# An antibody against uroporphyrin-III methyltransferase, mutant by mutant

The surface we are looking at belongs to uroporphyrin-III methyltransferase: a patch of helix, strand and loop, covered by the heavy chain (HC) and light chain (LC) of an antibody Fv.

Target: MFRIKRVYEPRTRSDGQRFLVERLWPRGIKKEALAQDAWIKEVAPSTQLRQWFGHRVERWEPFMQRYRHELDANQDAWKPLLEAGRHGTVTLLYSARDVEHNGALVLRDYLAARAHR

Starting antibody: VH: EVQLQESGPSLVKPSQTLSLTCSVTGDSVSSDFWSWIRKFPGNKLEYMGYINYRGDTYYHPSLKSRISITRDTSKNQHYLQLSSVTTEDTATYYCANGFRGYWGEGTLVTVSA VL: DIVLTQSPATLSVTPGDSVSLSCRASQSVKFLLHWYQQKSHESPRLLIKYATKRVSGIPSRFSGSGSGTDFTLSINSVETEDFGMYFCQQKMSRPTTFGGGTKLEIK

Computed backbone of the complex, before any changes:
């Protein structure tokens, strides 16, 4: 099972395996406080794609398509997350304020679709 | 705190079915992944398979024709059945929640005529 | 199947010695490598997850390092309670597999 959670939300036991999937460390969180199992920054959207999106909701659909394309070319970064999900719940930690338009949503759906293959 | 305890027979005859129960306290068998691992004489560990929160199963390919993992959520238990056993199935059997590192105490099962 | 080769098979030490246990994978397991301790007549205990992350409650003398194919479990200043078997496990490829173990014993 793949879930997403903002880094500012409390950790719960149901989170299972916790991976930070942001390229930059979240503002206002000490390194010790996040309690992530690993930081997989190379799976996050490229710096260019993130800056181009710029939190512009009108760019959401093309952002999703471009990010999926980046993921198709970056199997080494996300395959460990897929395999971790075959042994327990995986929670993808993200920092974006927009809970409906963020890279973690796209990554969760991307991994979930491939867990059925 | 999660606790797991295996139960079942310690002696099984060749060609019979080995049946073990794992009783779980401190968590629900419907909420996570629950697995069986065995340790052979000589300290070799083998991952046998799991049942997850949806009731989906995964089995080690070498055991796939003989293994069944099931659960009863009302009793908070999960079960291992291994059919057509031979003396090579003699091992200590553990149930576990693998990603959180909780293992049962293990139960030795001897397959002997 | 991914084969995990642990070395040495047996390591005889005096309490206070510092030791390193090796686990080598037949192909990359990235960071999905875990370390267990099993004392006589006990169930395995998870020490290190994801190659380097010490489990809560595990003494700081235990540490893990490595990625890909070469991994090390280090015990700084072995205590008498540390004697027993140590296993590595990979979860990168199904079936998940264990190493053959290293026995840490008193000299």
């Amino acid at each position: 099972m793949f879930r997403i959670k903002r880094v500012y939300e409390p950790r719960t036991r149901s989170d299972g395996q916790r991976f930070l999937v942001e390229r930059l460390w979240p503002r206002g969180i000490k390194k010790e406080a996040l309690a992530q199992d690993a930081w997989i920054k190379e799976v996050a959207p490229s710096t260019q794609l993130r800056q181009w999106f710029g939190h512009r909701v009108e760019r959401w659909e093309p952002f999703m398509q471009r990010y999926r394309h980046e993921l198709d070319a970056n199997q080494d970064a996300w395959k460990p997350l897929l395999e971790a999900g075959r042994h327990g719940t995986v929670t993808l930690l993200y920092s974006a304020r927009d809970v409906e338009h963020n890279g973690a949503l796209v990554l969760r759906d991307y991994l979930a679709a491939r867990a059925h293959r | 705190e999660v606790q797991l305890q295996e139960s079942g027979p310690s002696l099984v005859k060749p060609s019979q079915t080995l049946s073990l129960t794992c009783s779980v306290t401190g968590d629900s068998v419907s909420s996570d992944f629950w697995s069986w691992i065995r340790k052979f004489p000589g300290n070799k560990l083998e991952y046998m398979g799991y049942i997850n929160y949806r009731g989906d199963t995964y089995y080690h390919p070498s055991l796939k024709s003989r293994i069944s993992i099931t659960r009863d959520t009302s009793k908070n238990q999960h079960y291992l059945q291994l059919s057509s056993v031979t003396t090579e199935d003699t091992a200590t059997y553990y149930c576990a929640n693998g990603f959180r590192g909780y293992w049962g105490e293990g139960t030795l099962v001897t397959v002997s005529a | 199947d991914i084969v995990l080769t642990q070395s040495p098979a047996t390591l005889s030490v005096t309490p206070g010695d510092s030791v390193s246990l090796s686990c080598r994978a037949s192909q990359s397991v990235k960071f999905l490598l875990h370390w267990y301790q099993q004392k006589s007549h006990e169930s395995p205990r998870l020490l290190i997850k994801y190659a380097t992350k010490r489990v809560s409650g595990i003494p700081s003398r235990f540490s893990g390092s490595g990625s890909g194919t070469d991994f090390t479990l280090s015990i700084n200043s072995v205590e008498t309670e540390d004697f027993g078997m140590y296993f590595c496990q990979q979860k990168m490829s199904r079936p998940t597999t264990f190493g053959g173990g290293t026995k840490l014993e008193i000299k």

The LC lay across a hydrophobic area formed by the target's F19, A38, I40 and P80, while the HC covered R86, H87 and G88 and reached M1. Antibody residues carry HC or LC here, and unprefixed residues are the target's. Numbering runs sequentially along each chain.

All structures came from models, and their binding was predicted rather than measured. A script made each mutant from the best design so far, the template.

## 1. HC G26T

HC G26, in the first heavy-chain binding loop, only grazed R13. For HC G26T, predicted binding to the target was steady. The threonine found no lasting contact, so it probably had little to offer here, and the template stayed.

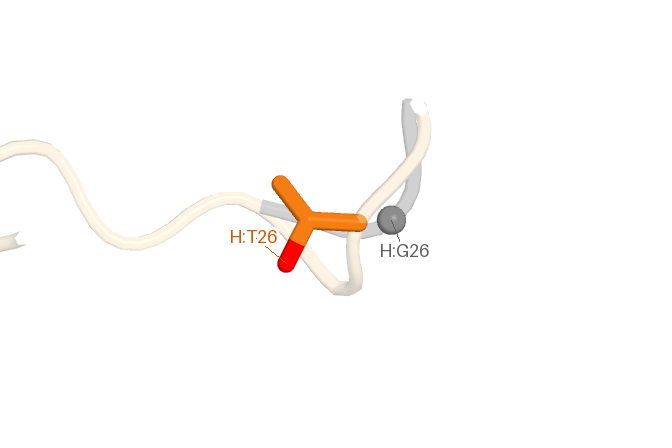
HC G26T is shown with no target residue near enough to draw; in close-ups, old side chains are gray, new ones orange and target residues blue. Here and below, any dashes link polar atoms that lie close in one sampled model; the text counts only contacts that most of the models share.

## 2. LC L32P

LC L32 rested against P80. Now, when it came to LC L32P, predicted binding got much worse. The mutant could not be placed reliably on the target. Proline restricts the backbone and lacks an amide hydrogen, so it may have distorted the loop covering the hydrophobic area.

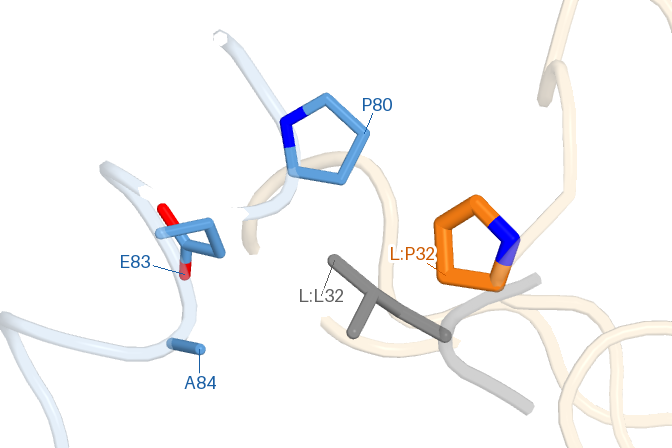
LC L32P is shown with the target's P80, E83 and A84.

## 3. LC K91H

LC K91, in the third light-chain loop, lay against H87. The computed call on LC K91H: no real difference. Histidine met the same residue, and LC R94 now touched it too. The lysine's charge seemed dispensable, but the substitution was not kept.

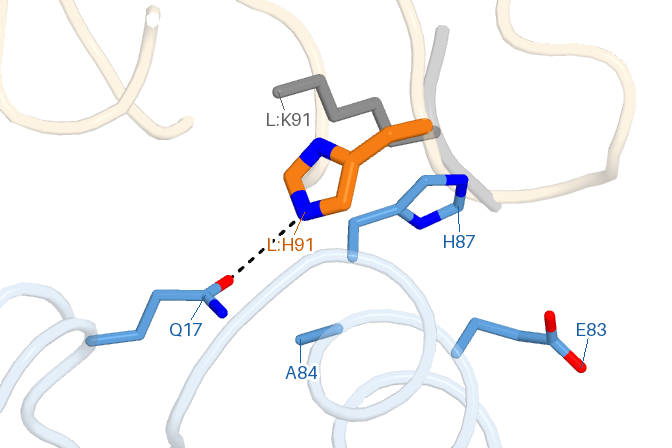
LC K91H is shown with the target's Q17, E83, A84 and H87.

## 4. HC F33Y

The ring of HC F33 covered R86, H87 and G88, where a target helix runs into a loop. If HC F33Y was made, the antibody was expected to bind better. Tyrosine preserved that packing and added a hydrogen bond to the G85 backbone, while HC R100 gained one to the R13 backbone. The added hydroxyl probably suited the helix end, where backbone carbonyls often lack partners. This mutant became the template.

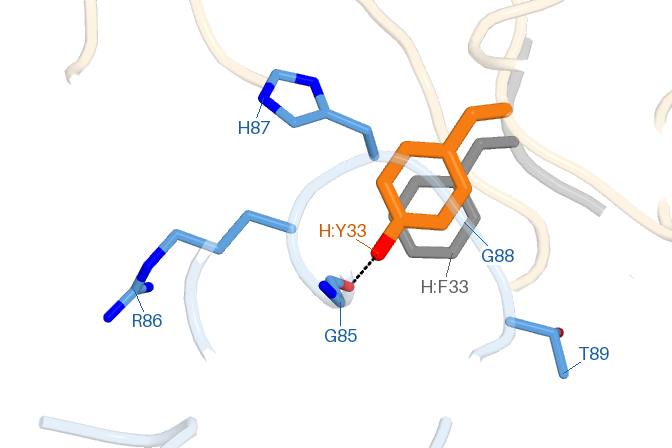
HC F33Y appears beside the target's G85 through T89.

## 5. HC Y33E/LC K91R

HC Y33 held the stretch from G85 to G88, and LC K91 met H87 through packing and a backbone hydrogen bond. For HC Y33E/LC K91R, modelled binding was lower. Both new residues touched and hydrogen-bonded to H87, but the tyrosine's wider contacts vanished, as did HC F99's contact with G88 and HC R100's bond to R13. Losing the ring was a plausible cause, though neither substitution was tested alone.

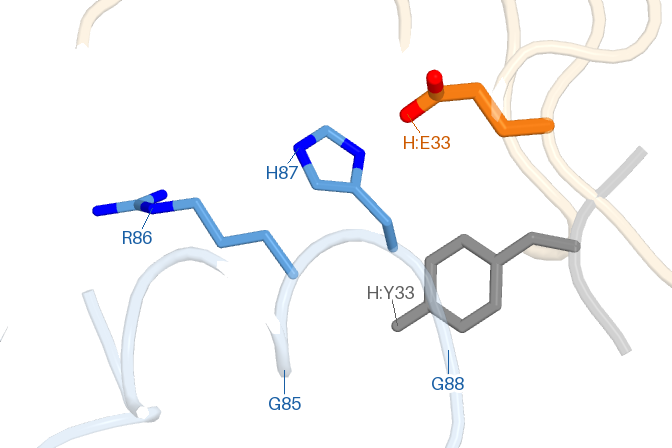
HC Y33E appears beside the target's G85, R86, H87 and G88.

## 6. HC R100S/LC F31L

HC R100 lay against R13 and bonded to its backbone despite their shared positive charge. LC F31 sat among F19, A38, I40 and P80. When it came to HC R100S/LC F31L, predicted binding got far worse. No trustworthy arrangement of the complex emerged. Both smaller side chains may have given up useful contact, and the blame could not be divided.

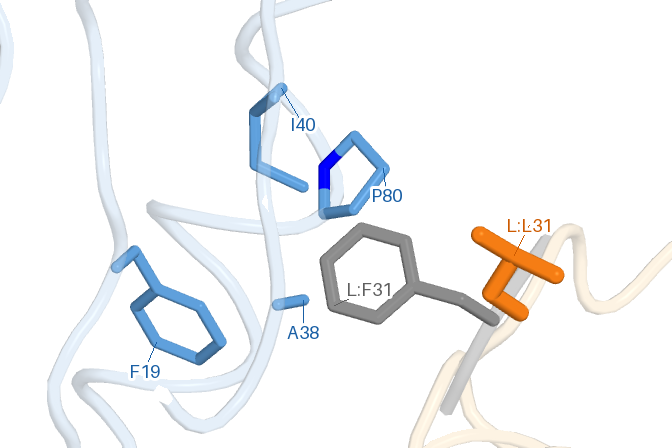
LC F31L, with the mutant laid onto the template's pose, is shown with the target's F19, A38, I40 and P80.

## 7. HC F99T/LC K91L

HC F99 touched G16, Q17 and G88, while LC K91 still engaged H87. The computed call on HC F99T/LC K91L: better. Threonine settled against Q17 and H87, and leucine kept both of the lysine's interactions, although HC D27 lost a salt bridge to R13. A smaller neighbor and an uncharged one may together have accommodated H87 more comfortably. Both entered the template.

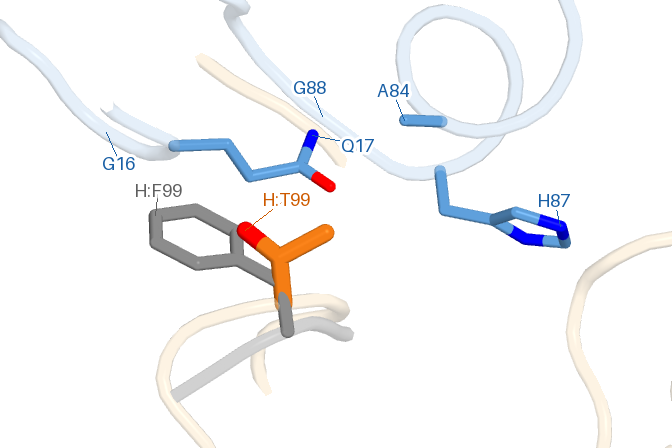
HC F99T is shown among the target's G16, Q17, A84, H87 and G88.

## 8. LC K53Y

LC K53, in the second light-chain loop, hydrogen-bonded to the Q36 backbone. With LC K53Y made, the antibody was expected to bind worse. Tyrosine lay on D37 and A38 and bonded to the W39 backbone, but LC F31 lost F19 and LC R94 lost its packing against R86. The local gains may have cost the fit elsewhere.

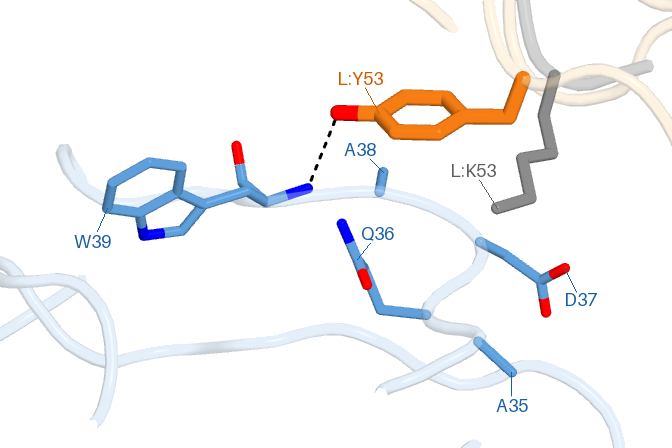
LC K53Y appears beside the target's A35 through W39.

## 9. LC K30E/K53T

LC K30 touched D76 and P80, and LC K53 had its bond to Q36. For LC K30E/K53T, predicted binding was lower. Glutamate kept P80 but brought negative charge close to D76, while threonine bonded to the D37 backbone instead. Repulsion, the lost Q36 bond, or both could have been responsible.

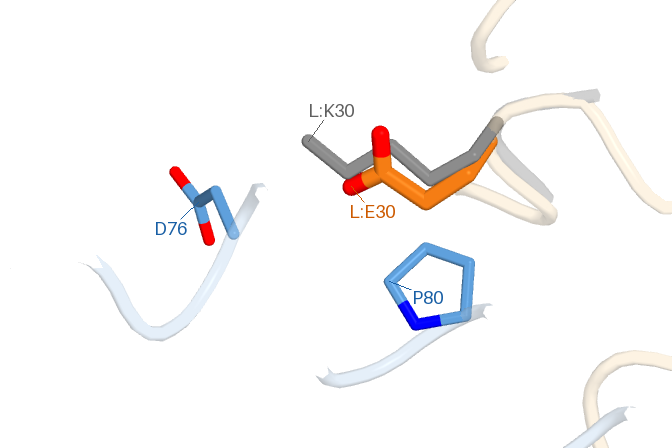
LC K30E is shown with the target's D76 and P80.

## 10. HC Y53D/LC F31I

HC Y53 leaned on M1, and LC F31 filled the hydrophobic area. Now, when it came to HC Y53D/LC F31I, modelled binding got worse. Aspartate held no stable contact, and isoleucine merely brushed A38 and I40. LC K30 also left D76, though HC Y50 gained a bond to the R86 backbone. Removing two aromatic rings probably sacrificed too much packing.

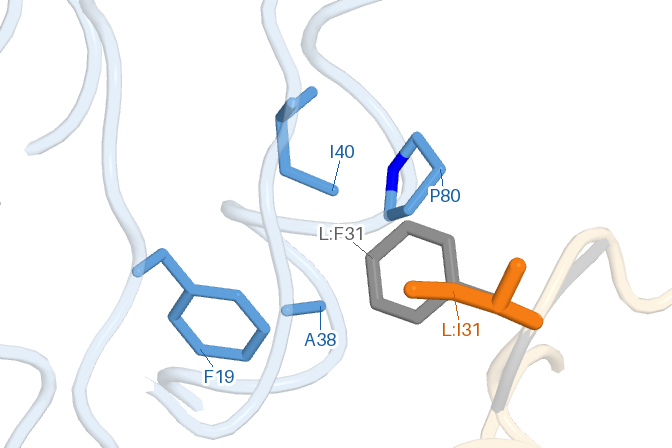
LC F31I is shown with the target's F19, A38, I40 and P80.

## 11. HC T99I/LC K53R

HC T99 touched Q17 and H87, and LC K53 reached the Q36 backbone. The computed call on HC T99I/LC K53R: worse. Isoleucine kept the same partners, and arginine kept the bond while adding contact with A35. The contacts did not explain the decline.

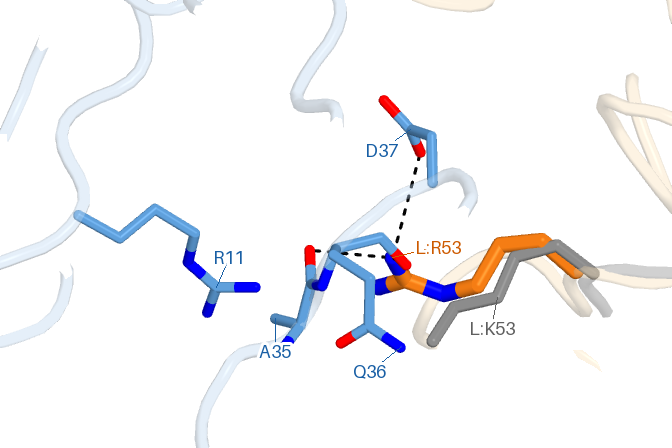
LC K53R appears with the target's R11, A35, Q36 and D37.

## 12. HC G101E

HC G101, in the third heavy-chain loop, had no regular partner on the target. If HC G101E was made, the antibody was predicted to bind better. Glutamate had no partner either, but HC R100's charge no longer sat close to R13, and LC L91 lost its backbone bond to H87. An indirect effect on loop shape or charge balance was possible, though unproven. This became the template.

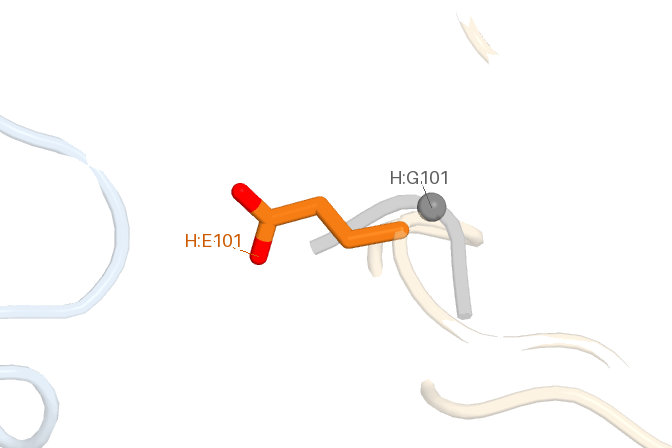
HC G101E is shown with no target residue close enough to draw.

## 13. HC Y53R/R54Y

HC Y53 rested on M1, while HC R54 skimmed H116. For HC Y53R/R54Y, predicted binding was about level. The new arginine hydrogen-bonded to T89 and the new tyrosine just reached M1, while LC T96 lost H87. Gains and losses may have cancelled, and the template stood.

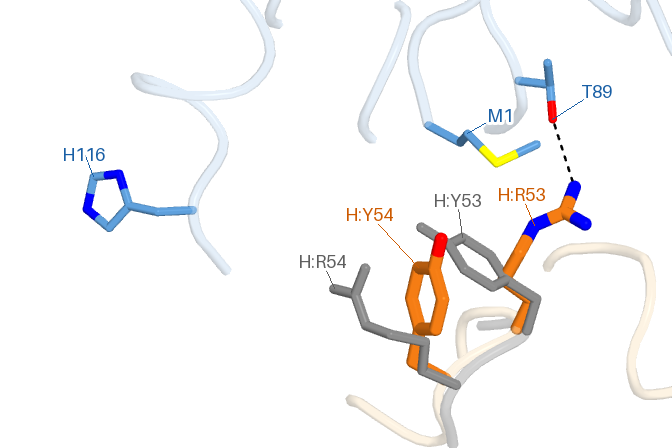
HC Y53R/R54Y is shown with the target's M1, T89 and H116.

## 14. HC Y53F/T99D

In the template, HC Y53 touched M1 and HC T99 touched Q17. When it came to HC Y53F/T99D, computed binding got much worse. Phenylalanine retained M1 and LC L32 picked up E83, but aspartate made no lasting contact. Suspicion fell on the aspartate, since an unpaired charge is costly at an interface, although the missing tyrosine hydroxyl could also have mattered.

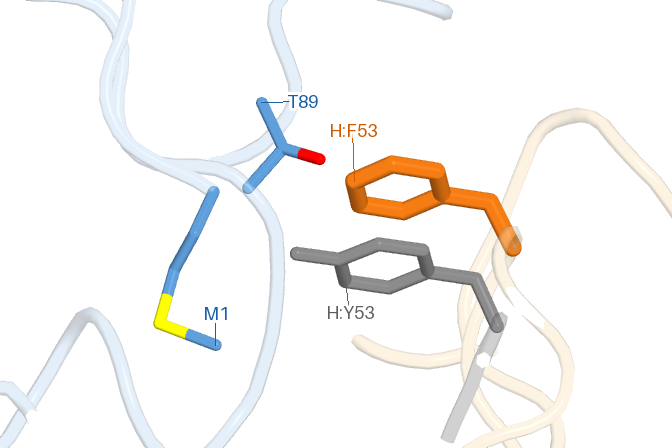
HC Y53F appears beside the target's M1 and T89.

## 15. LC T96S

LC T96, in the third light-chain loop, lay against H87. The computed call on LC T96S: essentially no difference. Serine, one methyl group smaller, let go of H87, suggesting that this contact contributed little. The template was unchanged.

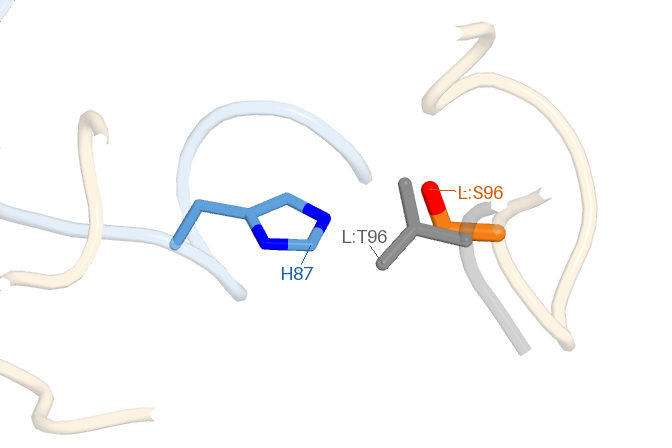
LC T96S is shown with the target's H87.

## 16. HC Y50Q/LC T96S

HC Y50 by now only grazed R86, and LC T96 touched H87. With HC Y50Q/LC T96S made, the antibody was expected to bind better. Glutamine hydrogen-bonded to the R86 backbone, and HC Y33 gained a bond to the M1 backbone. Serine again released H87, and LC K49 stopped packing against D37 but formed a salt bridge with it. Because the serine alone had been neutral, the glutamine probably drove the gain, perhaps with its help. Both were kept.

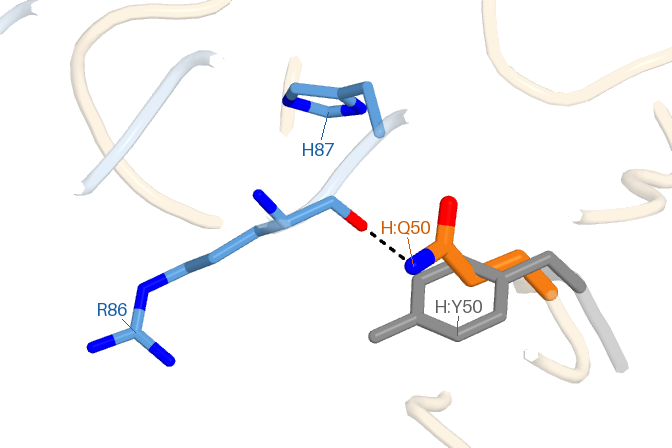
HC Y50Q is shown with the target's R86 and H87.

## What the target asked of a binder

That mutant was the best overall, carrying HC F33Y/Y50Q/F99T/G101E and LC K91L/T96S. Its interface was modelled with confidence, and its predicted binding was far better than the starting antibody's.

Final antibody: VH: EVQLQESGPSLVKPSQTLSLTCSVTGDSVSSDYWSWIRKFPGNKLEYMGQINYRGDTYYHPSLKSRISITRDTSKNQHYLQLSSVTTEDTATYYCANGTREYWGEGTLVTVSA VL: DIVLTQSPATLSVTPGDSVSLSCRASQSVKFLLHWYQQKSHESPRLLIKYATKRVSGIPSRFSGSGSGTDFTLSINSVETEDFGMYFCQQLMSRPSTFGGGTKLEIK

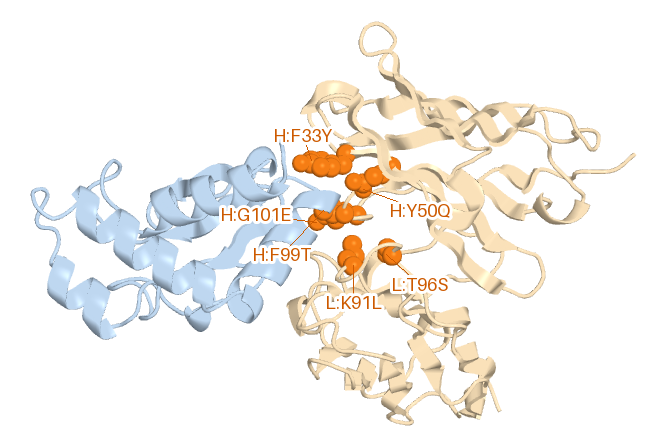
The whole final complex is shown with the target pale blue, the antibody pale orange and side chains that differ from the start as orange spheres.

Around the helix end, the predictions favored side chains that hydrogen-bonded to the target's backbone: tyrosine at HC 33, whose ring also covered R86 through G88, and glutamine at HC 50. Near Q17 and H87, they favored the pairing of a small, neutral threonine at HC 99 with leucine at LC 91. Glutamate at HC 101 helped without direct contact.

Over the hydrophobic area, they favored keeping aromatic LC F31 and aliphatic LC L32, flanked by lysines at LC 30, near D76, and LC 53, at the Q36 backbone.

They argued most directly against proline at LC 32 and tyrosine at LC 53. From paired substitutions only, they also discouraged smaller side chains at LC 31 and acidic ones at HC 33, HC 53, HC 99 and LC 30.